# Fitting a nanobody to a surface of exposed hydrocarbon and positive charge

A surface that mixes greasy side chains with lysine and arginine poses an awkward chemical problem. A binder has to cover the hydrocarbon without stranding a charge or a backbone hydrogen-bonding group away from water. Here that surface belonged to an ASCH domain-containing protein from Bacillota, and the binder was a nanobody. All structures and binding effects below were computed, not measured, and may be mistaken.

The target sequence: MFALNFQSSHHEELLQSRIKNCTVRLGDLREVYAENSLVWITFGKKLSPRKKMYQAIIDKIHIKKFSQLTAEDLVHQNPTITTTEELIKFFETLYAKSISPNDIVSVIYFSEVLGE

The starting nanobody: QVQLQESGGGLVQAGGSLRLSCAASGNIFRYFDNGWYRQAPGKEREFVAAIDSGGSTNYADSVKGRFTISRDNAKNTVYLQMNSLKPEDTAVYYCASLDLLYWGQGTQVTVSS

Computed backbone of the complex, before any changes:
Amino acid sequence: MFALNFQSSHHEELLQSRIKNCTVRLGDLREVYAENSLVWITFGKKLSPRKKMYQAIIDKIHIKKFSQLTAEDLVHQNPTITTTEELIKFFETLYAKSISPNDIVSVIYFSEVLGE
Amino acid sequence: QVQLQESGGGLVQAGGSLRLSCAASGNIFRYFDNGWYRQAPGKEREFVAAIDSGGSTNYADSVKGRFTISRDNAKNTVYLQMNSLKPEDTAVYYCASLDLLYWGQGTQVTVSS
């Protein structure tokens, strides 16, 4: 079972309140995040150990260009990032590289696996 | 299929050096934080070093200055250069994808006094 990690303390709060159910990741990650597979939802800052929060099912994975992202994709990813330009700038910092609107991303929707 | 394969472990005298390699299958590991953990007999697995996709690094205090982590994204490979080895460094060393919470099978490093 692989993990889907989130890095910021804001994301940790959203995950703990179960508000966040979508994430955008650079590249085509379908090899790791297959639809209907189980993953750990984890929190951990860059270069630091990760903490397990809960299990989730991958509901959907869409491969898009940044330019094809919708408002729905963005609002469920991070309510504080409202435009594709903001997300690109965030990713440029995160990956330490220039990002084009034509670069490929994985848009990953997930649902918490509830206990009883 | 995602796999991590460690190599380069062995027996070395104290003060010696070893270089560990971790080959990953697939091209996706260049997007992730990768690193090394180790586990000595009777102890919990502990963090050793990590490197992100941009080349930034983090080290446990016990190895800082002696160990160097590096990566070659084109080869999907992460390296751990271990210098000035001590008997206390004796452990099974695991290559890891920190973001995926995924470990390889491990490679034994034994440092004799």

Residues are numbered sequentially along each chain, without an antibody numbering scheme. At each step, a script made substitutions in the best design so far, called the reference. Substitutions always refer to the nanobody.

## The basic loop and the target's N-terminus

The first step combined D33E in CDR1 with S53V and N58K in CDR2, and the result was predicted to bind more tightly. Glu33 kept the salt bridge to target Arg50 and the hydrogen bond to the Leu47 backbone, though its bridge to Lys46 became a simple contact. Lys58 also preserved a bond to that backbone. Where serine had grazed target Tyr95, Val53 rested against both Leu94 and Tyr95, plausibly burying more hydrocarbon. This design became the reference.

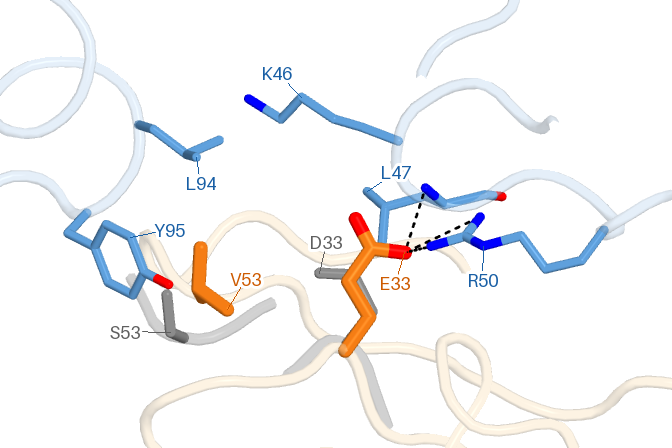
D33E and S53V beside target Lys46, Leu47, Arg50, Leu94 and Tyr95, with old side chains gray, new ones orange and target residues blue. The close-ups each come from a single predicted structure, whose polar contacts are dashed; some don't hold up in repeat predictions, and the text doesn't count them.

R30Y in CDR1 and L100I in CDR3 left predicted affinity about the same. Tyr30 gained a hydrogen bond to target Lys97. Ile100 retained leucine's backbone pairing with target Ala3 and its contacts with Phe2 and Val32, but lost Tyr33. The reference stood.

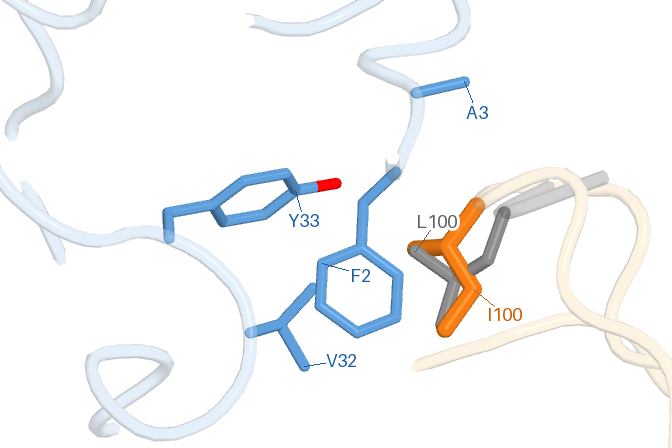
L100I with target Phe2, Ala3, Val32 and Tyr33.

T57Y in CDR2, together with L100V, was likewise computed to be roughly neutral and was not kept. Position 57 still only brushed target Leu47. The shorter Val100 gave up Phe2 and Tyr33 but held Val32 and the Ala3 backbone bond, suggesting some latitude in aliphatic size.

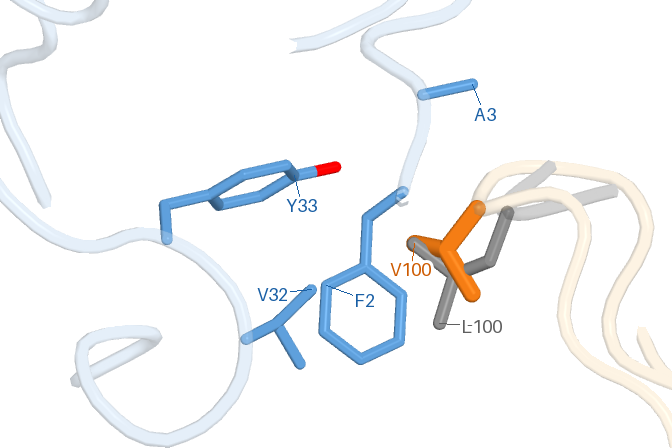
L100V with target Phe2, Ala3, Val32 and Tyr33.

With I28Y, Y31R and F32Y in CDR1 and L101Y in CDR3, the nanobody was expected to be a much weaker binder. Tyr28 and Tyr101 reached additional target residues. However, Arg31 traded tyrosine's contacts with Leu26, Gly27 and Leu29 for a hydrogen bond to the Leu26 backbone, and Tyr32 largely withdrew from Leu29, Val32 and Tyr33. Nanobody Val53 also left its patch, so lost nonpolar coverage may explain the drop.

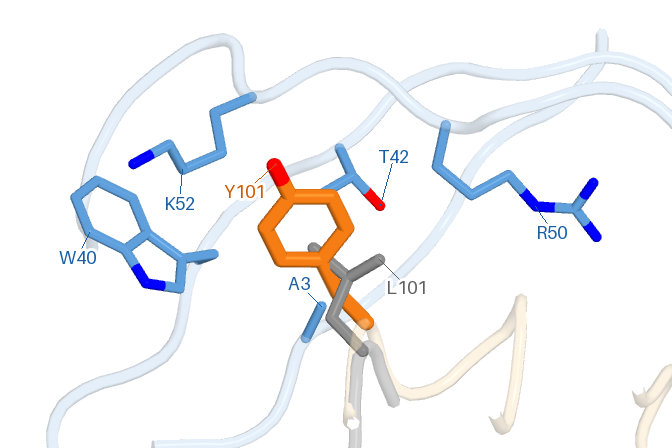
L101Y with target Ala3, Trp40, Thr42, Arg50 and Lys52.

Pairing T57I with L98G in CDR3 was computed to be strongly unfavorable. The old side chains had only skimmed target Leu47 and Arg50, respectively, and the variant had no reliable docked structure. Glycine may have loosened CDR3, but the contacts gave no explanation.

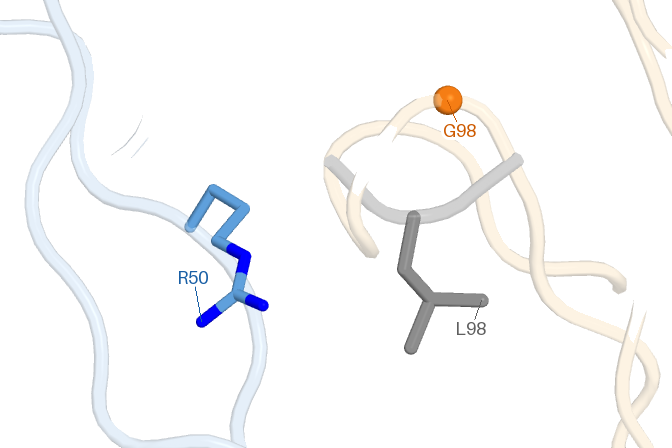
L98G near target Arg50.

Predicted affinity was also far lower for E33Y, G54I in CDR2 and L100K. This variant could not be placed with confidence either. In chemical terms, it removed the acid that paired with target Arg50, added bulk near Tyr95 and put a charge where leucine had met Phe2 and Val32.

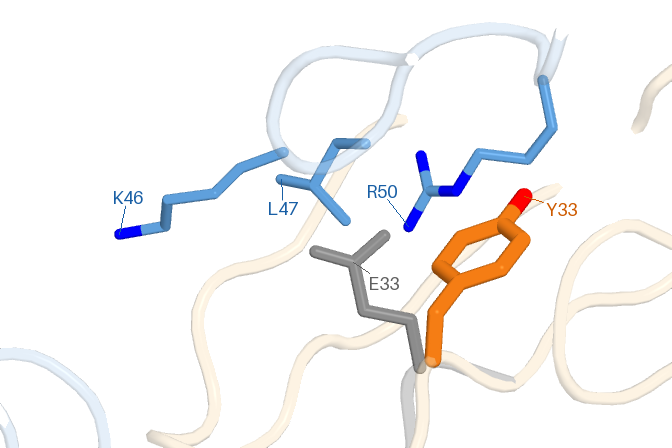
E33Y near target Lys46, Leu47 and Arg50, with the variant laid onto the reference pose.

## CDR2 and the neighboring surfaces

The CDR2 substitutions D52Y and S56V gave a design predicted to bind more weakly. Tyr52 lay against target Lys46 and Leu47 but could not replace aspartate's salt bridge to Lys46, while Val56 merely grazed Ala96. Nanobody Glu33 lost its hold on Lys46 and Leu47, perhaps displaced by the ring.

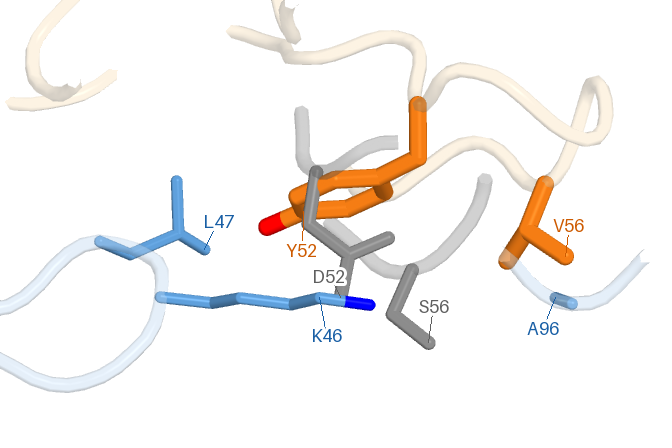
D52Y and S56V with target Lys46, Leu47 and Ala96.

G54A and T57L, combined with L100K and Y102V in CDR3, lowered predicted affinity. Ala54 met target Tyr95, Leu57 remained peripheral, and Val102 still touched Phe2. Lys100, however, abandoned both the nonpolar patch and the Ala3 backbone bond, ending up loosely near Pro49. The cost of burying a charge could account for that retreat.

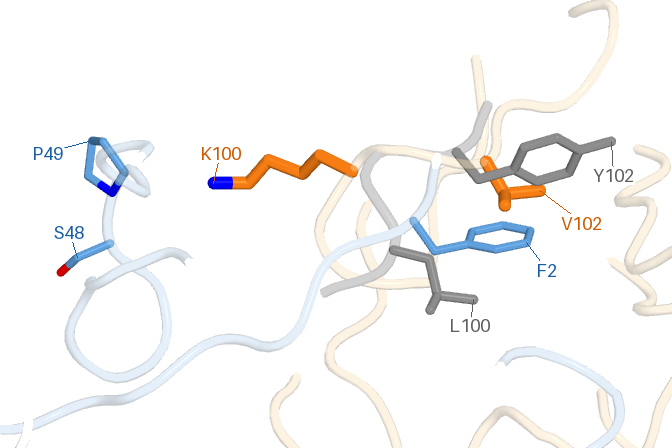
L100K and Y102V with target Phe2, Ser48 and Pro49, with the old binder laid onto the new pose.

A weaker binder was also expected from I51L and V53N in CDR2. Position 51 hardly engaged target Leu47 with either side chain. Asn53 kept Tyr95 but lost Leu94, consistent with a polar amide being a poorer cover for this greasy spot.

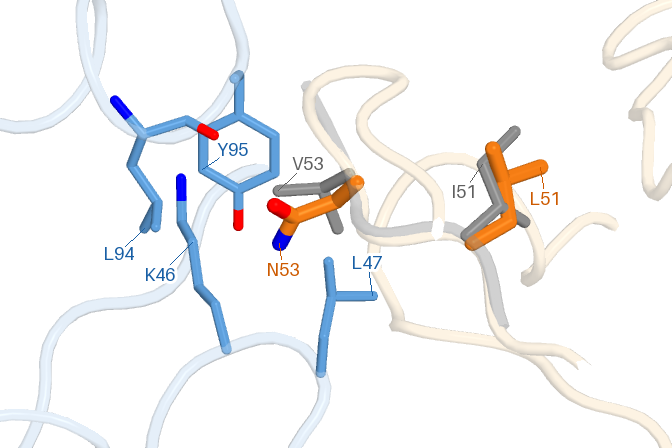
V53N and I51L with target Lys46, Leu47, Leu94 and Tyr95.

D52W with L98E was computed to be unfavorable. The pose shifted, and Trp52 lay against target Ala96, away from aspartate's former partners Lys46 and Leu47. Glu98 formed a salt bridge to Lys46, but Glu33 lost its bridge to Arg50 and its bond to the Leu47 backbone. The new ion pair apparently did not repay the rearrangement.

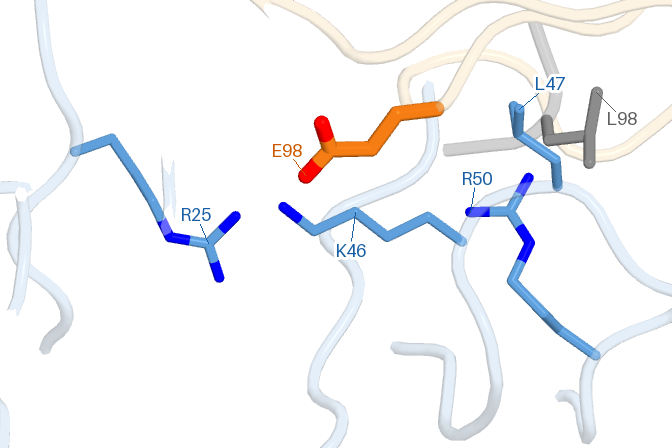
L98E with target Arg25, Lys46, Leu47 and Arg50.

The variant carrying V53M, T57L, L100Y and L101Y was predicted to bind more weakly. Met53 preserved valine's contacts, Leu57 stayed marginal, and Tyr101 exchanged target Arg50 for Thr42. Tyr100 left Phe2, Val32 and Tyr33 and lost the Ala3 backbone bond, so its ring may have been too large for the site.

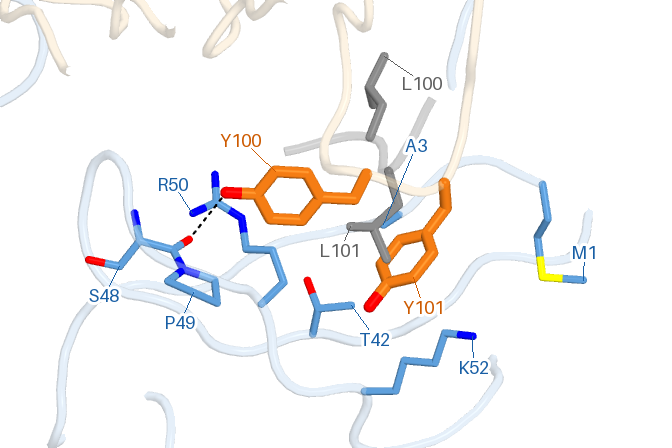
L101Y and L100Y with target Met1, Ala3, Thr42, Ser48, Pro49, Arg50 and Lys52.

## Around target Leu29 and Val32

Y31L, F32L, G54Y and T57S together sent predicted affinity much lower. No dependable pose emerged. The original CDR1 rings had spanned target Leu26, Gly27, Leu29, Val32 and Tyr33, which leucines might cover less well, but a tyrosine in place of Gly54 was another possible cause.

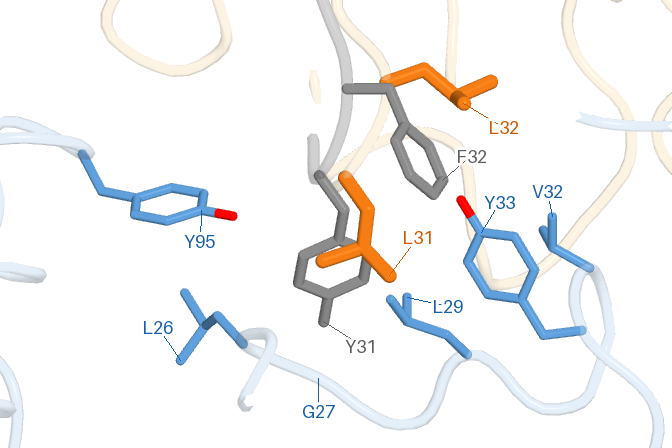
Y31L and F32L near target Leu26, Gly27, Leu29, Val32, Tyr33 and Tyr95, with the variant laid onto the reference pose.

R30Y, Y31W, I51L and L100V were collectively computed to be unfavorable. Tyr30 again bonded to target Lys97, and Trp31 kept tyrosine's partners while adding Tyr95. Leu51 stayed at the margin, and Val100 lost Tyr33 but retained its backbone bond. These contacts did not explain the decline.

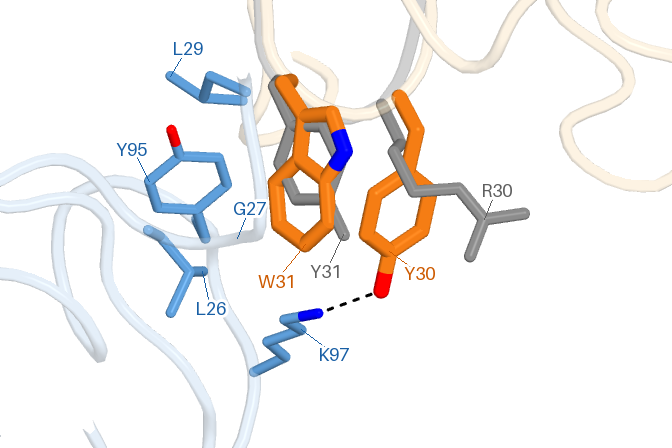
Y31W and R30Y with target Leu26, Gly27, Leu29, Tyr95 and Lys97.

Changing CDR3 by L98I and L100I gave a design expected to be a stronger binder. Ile98 settled against target Arg50, which leucine had only skimmed, while Ile100 held Phe2, Val32 and the Ala3 backbone but not Tyr33. Since L100I had earlier appeared in a neutral pair, Ile98 may have mattered more, although it was never tested alone. Both were carried into the new reference.

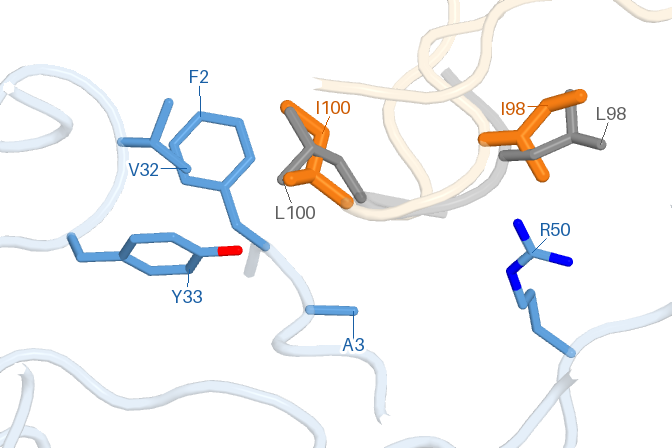
L100I and L98I with target Phe2, Ala3, Val32, Tyr33 and Arg50.

## CDR1 and CDR2 across the site

F29L and E33I in CDR1, with V53S and S56N in CDR2, were predicted to weaken binding greatly. Neither Leu29 nor Asn56 engaged the target steadily. Ile33 still touched target Lys46 and Leu47, but its hydrocarbon could form neither the Arg50 salt bridge nor the Leu47 hydrogen bond. Ser53 also let go of Leu94.

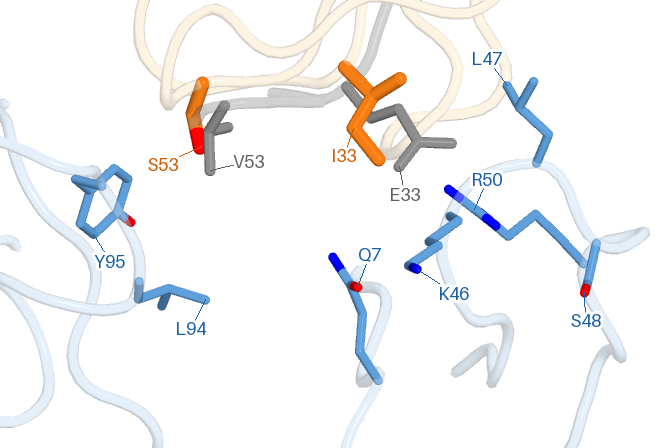
E33I and V53S with target Gln7, Lys46, Leu47, Ser48, Arg50, Leu94 and Tyr95.

For F32I with G54E, predicted affinity was much lower. Glu54 gained a salt bridge to target Lys46 and touched Ala96. Yet Ile32 lost phenylalanine's contacts with Leu29 and Val32, and nanobody Val53 slipped off Leu94. An added charge pair seemingly could not offset the missing nonpolar contact.

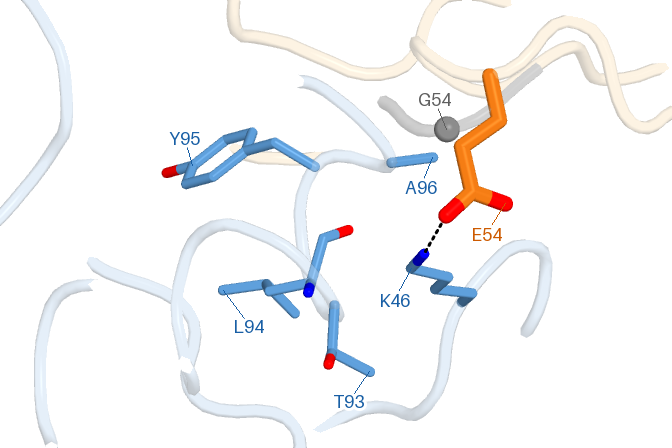
G54E with target Lys46, Thr93, Leu94, Tyr95 and Ala96.

The combination of G26K in CDR1, F29L, D52E and Y102M was predicted to bind more tightly. Lys26 reached target Glu31, a complementary charge, although no salt bridge was seen. Glu52 kept aspartate's contacts with Lys46 and Leu47, Met102 replaced tyrosine against Phe2, and Leu29 had no steady partner. Nanobody Ile100 lost Phe2. No single substitution could be credited, and all were kept.

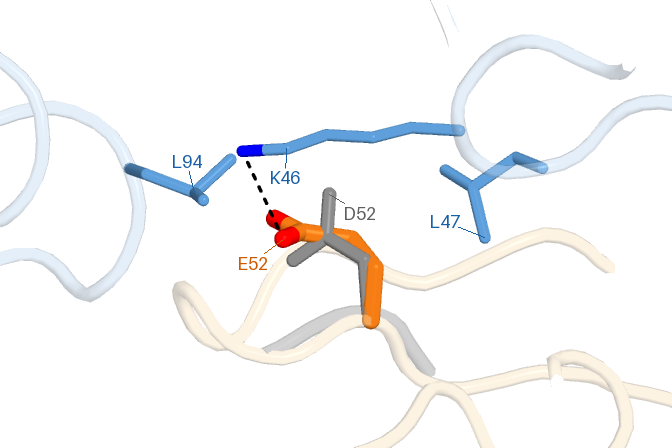
D52E with target Lys46, Leu47 and Leu94.

## What the target asks of a binder

That design was the best overall, with a confidently modelled interface and a far higher predicted affinity than the start. It carried G26K, F29L, D33E, D52E, S53V, N58K, L98I, L100I and Y102M.

The final nanobody: QVQLQESGGGLVQAGGSLRLSCAASKNILRYFENGWYRQAPGKEREFVAAIEVGGSTKYADSVKGRFTISRDNAKNTVYLQMNSLKPEDTAVYYCASIDILMWGQGTQVTVSS

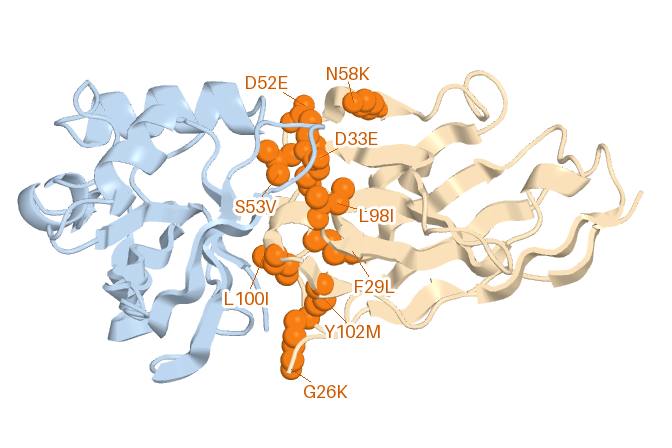
The final complex, with the target pale blue, the binder pale orange and side chains that differ from the start as orange spheres.

Because substitutions came in groups, individual preferences remain inferences. Along the basic loop, the predictions favored acids at nanobody positions 33 and 52, with Glu33 and the unvaried Asp99 pairing with target Arg50. Glu33 and Lys58 bonded to the Leu47 backbone, and Ile98 lay against Arg50.

On the nonpolar surfaces, they favored Tyr31 and Phe32 around target Leu29, valine at 53 against Leu94 and Tyr95, and a nonpolar residue at 102 against Phe2. Position 100 suited a branched aliphatic side chain that touched Val32 and preserved the backbone bond to Ala3.

The predictions argued against removing the acid at 33, placing rings at 52, lysine or tyrosine at 100, or polar residues at 53, and replacing Phe32 or Gly54. New salt bridges were not favored when they came at the expense of established contacts.